The target is a polymer-forming cytoskeletal protein from Desulfuromonadales.

Target sequence: MGRKEKKSSPKDTSIQSGEIRAFLGEGSKFEGTLVFDDIVRMDGHFQGSVTSTDTLIAGHSAQIQADIKVGTLILSGSFKGTIEARNKVELRAPAVVEGTIQTPVLVVEEGVVLNSSITMPTGQADFAGTAGATE

Starting binder: RRLFRAEYPDALFVVEREGDSLVAYVYYKGEPEPNYVRLPASASFRHELKDGIFTLFFSFPDGGRANADERVPVQ

Predicted complex (target, then binder):
């Protein structure tokens, strides 16, 4: 349980783990900041920022302009902005992606339109000091 | 099938064709698994080392483009 609300006010105990935390349906439009654990699913229009410790799934009808920080991104829709994924970004047709992507693993399917700068997580790597490159 | 390799003191860059994919790997010193970008086999690439920055540029048949860069030591 962890905490007792003072007075034991009912908290949302129906949300436990490993399940979809938020769902943005096709045709909906949202602006703002979403912060969730587990899985977030998005099929509508979103502008703002998204933070999740797990997976964001954006379907082919999603149109997203945002700064995204997630564990894993699976994207088939339109995106413009910044993506930071701890584990993986997977772009599936017919995704159209513009902006920057920071991720250790990027997978791009055939049919994706990609116009992005890609950065690998560099907090662990230090390339200073020794020259060794040729060609 | 390996298409490109560039080795630096703390990182190794490798581009390979694997089945129907073009894969660009970066192996960092001390890390057990590489980072990578897996692209369709229809993608092409080129590389550039300029001012201590190594860059892979990817091009797609539909006109899309991507790049990945890293600062590396220069000789």
């Amino acid at each position: 349980m962890g905490r007792k609300e003072k007075k034991s006010s009912p908290k949302d105990t129906s949300i436990q783990s490993g399940e979809i935390r938020a769902f943005l349906g096709e045709g909906s439009k949202f602006e703002g900041t979403l912060v969730f654990d587990d899985i977030v699913r998005m099929d509508g229009h979103f502008q703002g920022s998204v933070t999740s410790t797990d997976t964001l799934i954006a379907g082919h009808s999603a149109q997203i302009q945002a700064d995204i920080k997630v564990g894993t991104l699976i994207l088939s829709g339109s995106f413009k902005g910044t993506i930071e994924a701890r584990n993986k970004v997977e772009l599936r047709a017919p995704a159209v992606v513009e902006g920057t992507i920071q991720t250790p693993v990027l997978v791009v399917e055939e049919g994706v339109v990609l116009n992005s700068s890609i950065t690998m997580p560099t907090g662990q790597a230090d390339f200073a000091g020794t020259a060794g490159a040729t060609e | 099938r390996r298409l490109f390799r560039a080795e630096y003191p703390d990182a190794l860059f490798v581009v390979e064709r694997e089945g129907d994919s073009l894969v660009a790997y970066v192996y960092y010193k001390g890390e057990p698994e590489p980072n990578y970008v897996r692209l369709p086999a229809s993608a092409s690439f080129r590389h550039e080392l300029k001012d201590g920055i190594f860059t892979l540029f990817f091009s797609f048949p539909d006109g899309g483009r991507a790049n990945a860069d890293e600062r590396v030591p220069v000789q």

Every structure and every change in binding described here is predicted, not measured.

## Positions 63 and 70

Would I regret ordering glycine 63 to glutamate together with glutamate 70 to alanine? Probably; predicted binding gets worse, so the starting binder remains the current lead. Gly63 grazes the target's Asn115, whereas Glu63 has no lasting partner. Glu70 rests against target Phe127, whereas Ala70 only brushes Ile118 and Met120. The binder shifts, and its Asp69 gains a backbone hydrogen bond with target Ile118. Neither mutation can be blamed alone.

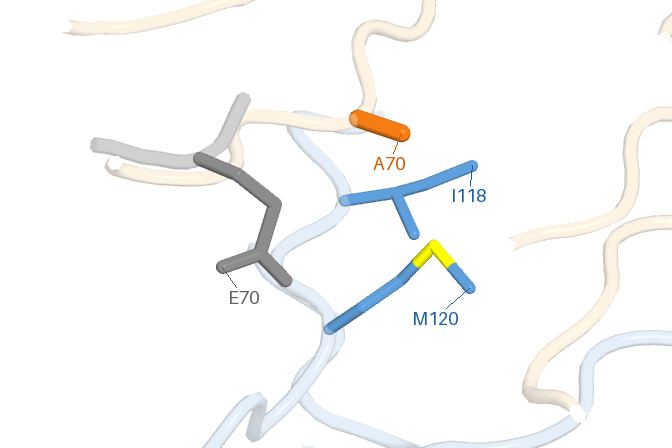
Glutamate 70 to alanine, with the old binder laid onto the new pose: old side chain gray, new one orange, target Ile118 and Met120 blue. Here and below, any dashes link polar atoms that lie close in one sampled model; a bond that most other predictions lack is treated as absent in the text.

## Positions 11 and 56

Briefly, what do alanine 11 to asparagine and leucine 56 to phenylalanine do to binding? They are predicted to impair it severely. Ala11 lies against target Phe127, while Leu56 has no stable contact with the target. The variant cannot be placed reliably, which leaves the cause open.

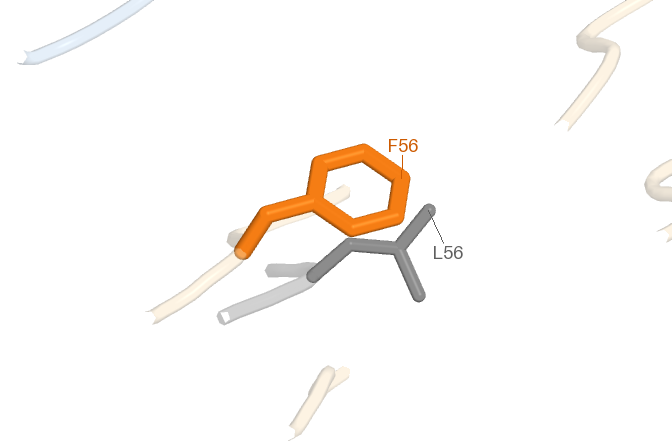
Leucine 56 to phenylalanine, overlaid on the earlier pose, with no target residue close enough to draw.

## Position 62

How does aspartate 62 to asparagine look? Promising: predicted binding improves, and this becomes the current lead. From its loop, Asp62 only skims the target's Val112 and Val113, but Asn62 hydrogen-bonds to the Val112 backbone. An amide can donate a hydrogen bond where a carboxylate cannot, which plausibly explains the gain.

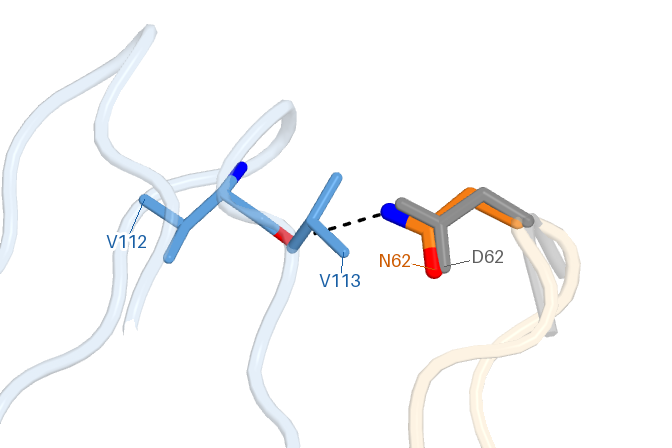
Aspartate 62 to asparagine, beside target Val112 and Val113.

## Positions 37 and 62

Should valine 37 to methionine with asparagine 62 to phenylalanine count as a gain of binding? No, the predicted loss is large, and no dependable pose emerges. In the current lead, Val37 nestles against target Leu106 and Met120. Methionine may crowd that spot, and phenylalanine cannot reproduce Asn62's hydrogen bond to target Val112. Either could be responsible.

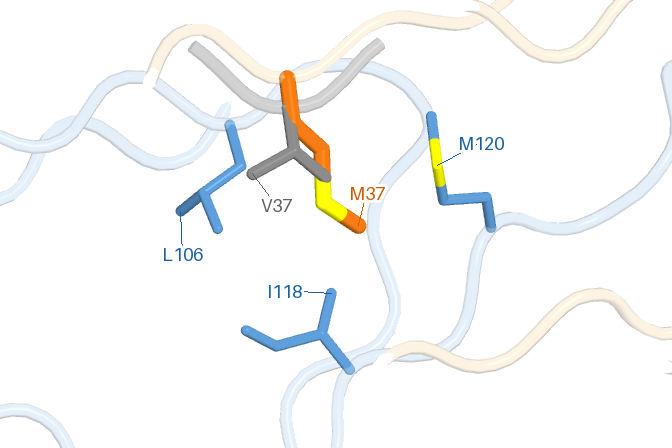
Valine 37 to methionine, with target Leu106, Ile118 and Met120.

## Position 24

Is alanine 24 to valine an order I'd regret? Probably; modelled binding gets far worse. The binder's Ala24 sits in a strand and hardly reaches target Met120, so its contacts do not explain why the variant has no clear pose. Perhaps the extra bulk disturbs the binder's own packing.

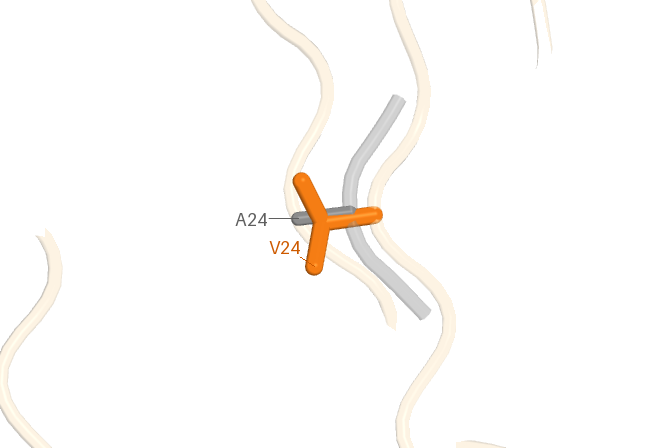
Alanine 24 to valine, overlaid on the earlier pose, with no target residue in drawing range.

## Position 38

In short, what does arginine 38 to isoleucine do? It greatly impairs predicted binding. Arg38 pairs its backbone with target Leu106 and Val108 and lies against Val107, whereas the variant's placement is uncertain. Isoleucine could in principle make the same backbone bonds, so the side chain seems to matter.

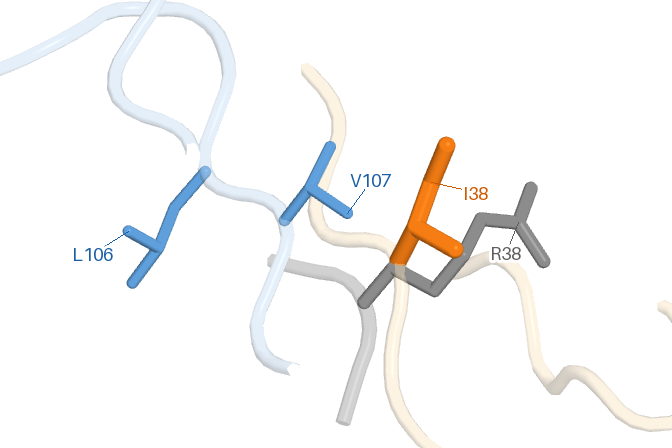
Arginine 38 to isoleucine, beside target Leu106 and Val107.

## Valine at 38

How does arginine 38 to valine look? Poor; computed binding deteriorates sharply. The pairing with the target's strand from Leu106 to Val108 is no longer predicted with any assurance. Valine generally suits strands, so a preference for that shape appears insufficient here.

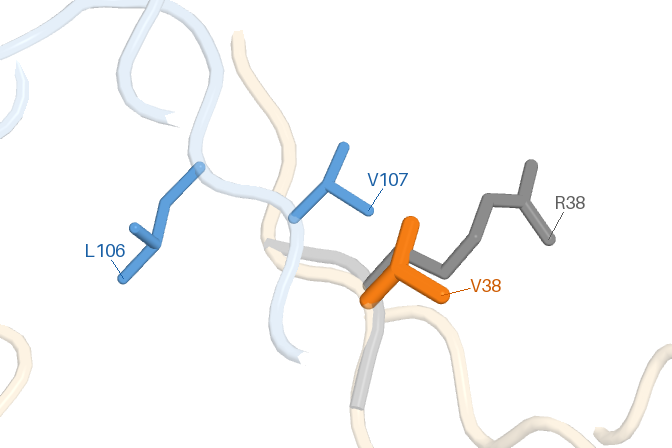
Arginine 38 to valine, overlaid on the earlier pose by target Leu106 and Val107.

## Position 66

Is alanine 66 to leucine a gain-of-binding mutation? No, it brings a large predicted loss. Ala66 sits against target Leu114, within another binder strand that pairs with the target's backbone. Leucine keeps the nonpolar chemistry yet yields no reliable complex, suggesting that space is tight.

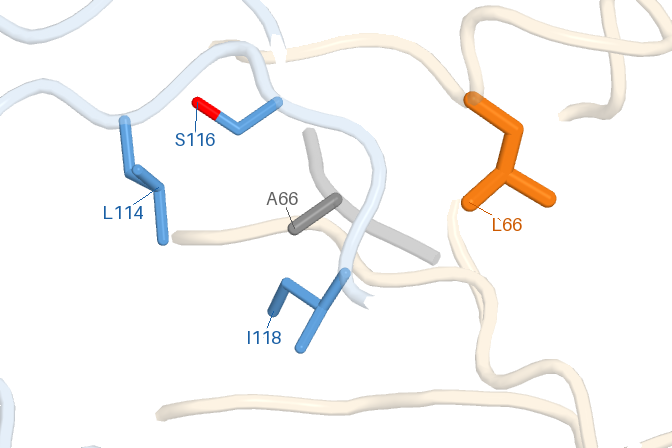
Alanine 66 to leucine, overlaid on the earlier pose by target Leu114, Ser116 and Ile118.

## Glutamate at 62

Would I regret ordering asparagine 62 to glutamate? Probably; binding is expected to be far worse, with no settled pose. Glutamate is longer, negatively charged and unable to donate the hydrogen bond that Asn62 seems to offer the backbone of target Val112.

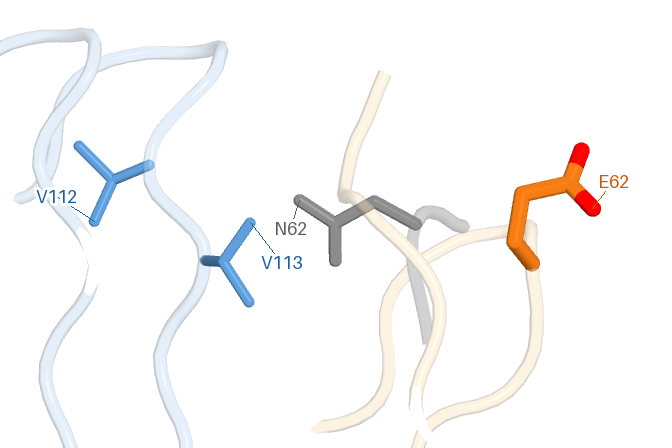
Asparagine 62 to glutamate, overlaid on the earlier pose by target Val112 and Val113.

## Position 68

Briefly, alanine 68 to lysine and binding? The prediction is severe impairment. Ala68 leans on target Ile118, while the lysine variant has no convincing placement. Bringing a charge against that nonpolar side chain is probably costly.

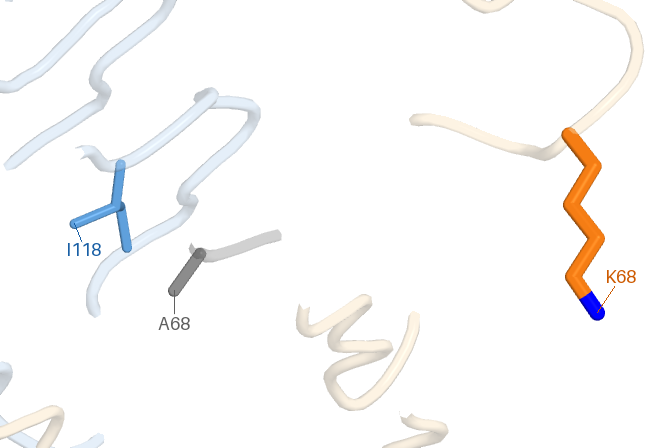
Alanine 68 to lysine, overlaid on the earlier pose by target Ile118.

## Tyrosine at 38

How does arginine 38 to tyrosine look? Poor; predicted binding falls steeply, and the pose along target Leu106 to Val108 becomes doubtful. Tyrosine does not branch next to the backbone as isoleucine and valine do, so branching cannot explain all three losses. Arginine's flexible reach or its charge may be what they all lack.

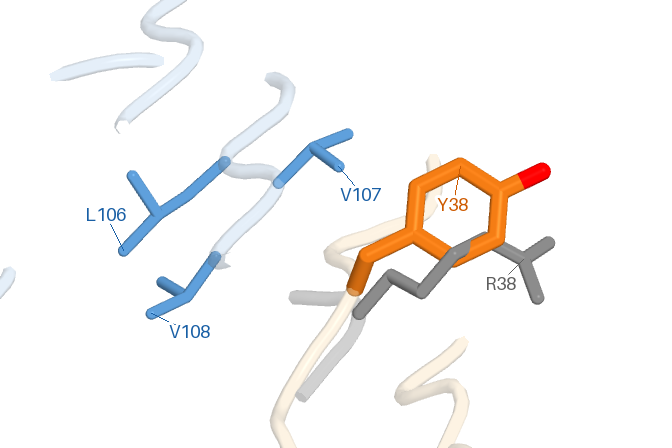
Arginine 38 to tyrosine, overlaid on the earlier pose by target Leu106, Val107 and Val108.

## Isoleucine at 62

Should asparagine 62 to isoleucine be considered a gain? No, modelled binding drops heavily, and the binder's position is unresolved. The target's Val112 and Val113 might seem to invite a greasy neighbour, but Asn62 bonds to the backbone there. Its advantage over aspartate, glutamate and isoleucine points to a need for a hydrogen-bond donor.

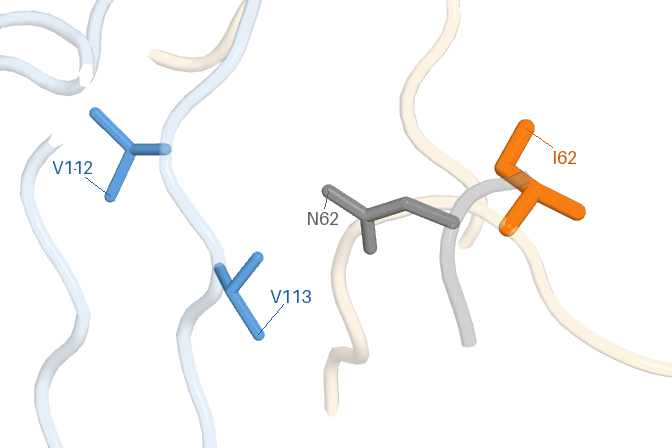
Asparagine 62 to isoleucine, overlaid on the earlier pose by target Val112 and Val113.

## Positions 63 and 67

Would I regret glycine 63 to alanine combined with asparagine 67 to glutamine? Probably; predicted binding is far worse, without a trustworthy pose. In the current lead, Gly63 brushes target Asn115, while Asn67 pairs with the backbone of target Ser116 and Ile118 and touches Ser117. Both variants replacing Gly63 lose, hinting that its flexibility matters, but neither isolates it.

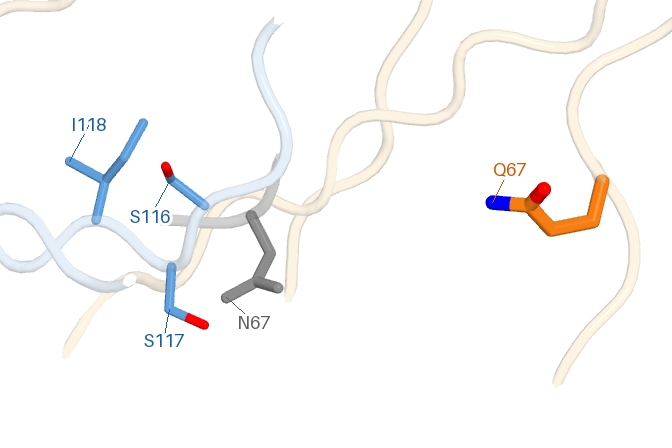
Asparagine 67 to glutamine, overlaid on the earlier pose by target Ser116, Ser117 and Ile118.

## Positions 11 and 39

In brief, what do alanine 11 to asparagine and leucine 39 to valine do? They improve predicted binding, and both join the current lead. Binder position 11 has no persistent target contact before or after, and Val39 meets target Val108 as Leu39 does, so the contacts do not explain the gain. Tolerance of Asn11 here casts suspicion on its earlier companion, Phe56, although the background differs.

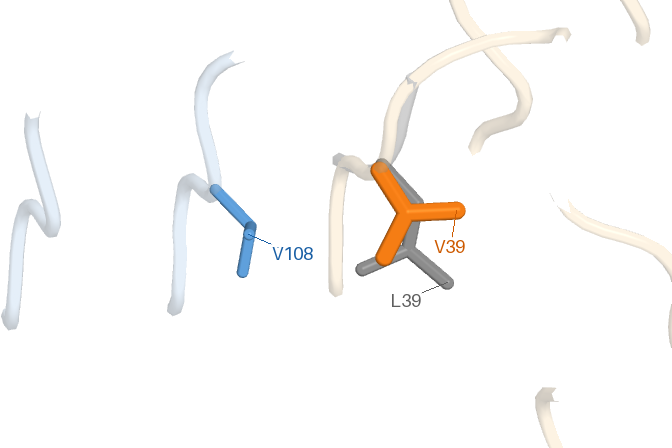
Leucine 39 to valine, beside target Val108.

## Positions 31 and 71

How do glutamate 31 to asparagine and arginine 71 to glutamate look together? Poor; computed binding deteriorates greatly. Neither Glu31, in a binder loop, nor Arg71, in a strand, holds a contact with the target, and the variant cannot be positioned with confidence. The contacts offer no explanation.

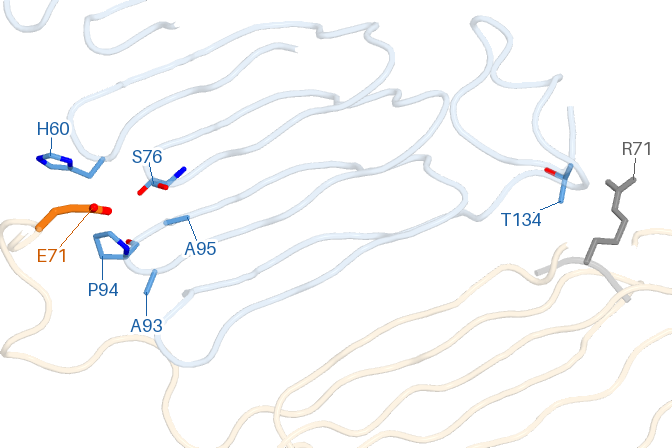
Arginine 71 to glutamate, overlaid on the earlier pose, with target residues including His60, Ser76 and Pro94.

## Leucine at 68

Should alanine 68 to leucine be considered a gain-of-binding variant? Yes, it gains predicted binding and becomes the current lead. Leu68 keeps alanine's contact with target Ile118 and also reaches Met120, which the binder's Val37 stops touching. Leucine probably fills this nonpolar patch better, suggesting that lysine's problem is charge more than size.

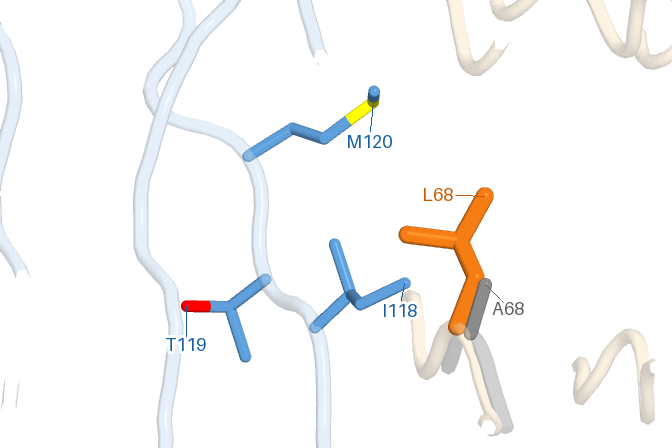
Alanine 68 to leucine, with target Ile118, Thr119 and Met120.

## Position 35

Is asparagine 35 to arginine something I'd regret ordering? Not really; predicted binding is about the same, and the current lead keeps Asn35. Both side chains lie against target Pro104 and Met120. Arginine adds a hydrogen bond to the backbone of target Pro121, perhaps offset by the cost of restraining a long side chain.

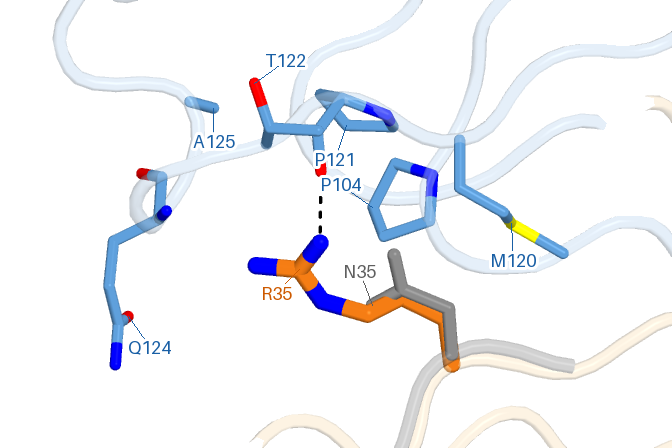
Asparagine 35 to arginine, with target residues including Pro104, Met120 and Pro121.

## Position 69

Briefly, aspartate 69 to glycine and binding? Essentially no effect is predicted, so Asp69 stays. Either residue makes a backbone hydrogen bond with target Ile118, which may be why the side chain is dispensable. The binder's Val37 also gains contact with that isoleucine, without evident benefit.

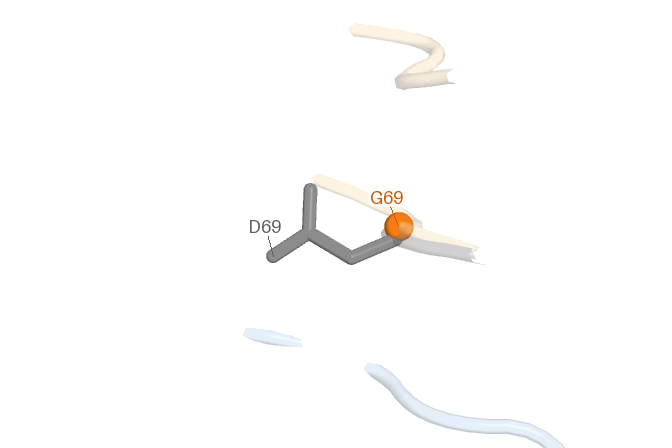
Aspartate 69 to glycine, with the old binder laid onto the new pose and no target residue near enough to draw.

## What this target wants

The best design overall carries aspartate 62 to asparagine, alanine 11 to asparagine, leucine 39 to valine and alanine 68 to leucine. It is predicted to bind far better than the start, with a confidently modelled interface.

Final binder: RRLFRAEYPDNLFVVEREGDSLVAYVYYKGEPEPNYVRVPASASFRHELKDGIFTLFFSFPNGGRANLDERVPVQ

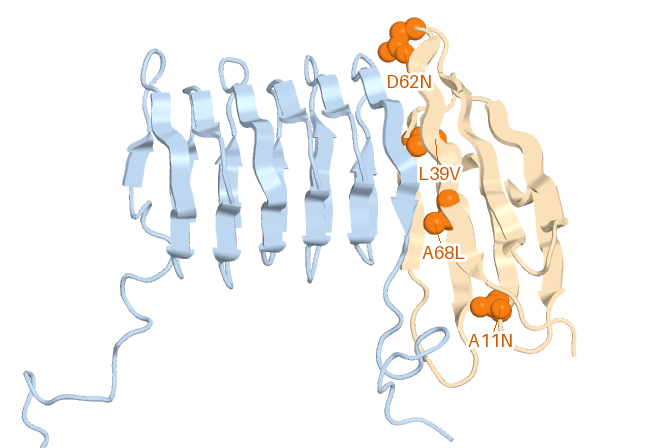
The final complex, with the target pale blue, the binder pale orange and side chains that differ from the start as orange spheres.

So what do the predictions favor? First comes backbone pairing along two binder strands. Tyr36 and Arg38 bond to the target's stretch from Pro104 to Val108, while Arg65, Asn67 and Asp69 bond to its stretch from Leu114 to Ile118.

Nonpolar side chains accompany that pairing: binder Val37 meets target Leu106, Val39 and Pro40 meet target Val108, and Phe60 and Ala66 meet target Leu114. Among the binder residues tried, the predictions prefer small alanine at 66, larger leucine at 68, arginine at 38, and asparagine at 62 to hydrogen-bond with the target's backbone. Positions 35 and 69 each tolerate the substitution tried.

They disfavor added bulk at binder positions 24 and 66, lysine at 68, acidic or greasy residues at 62, and isoleucine, valine or tyrosine at 38. Keeping the binder's Gly63 also looks prudent, though that evidence comes only from paired mutations.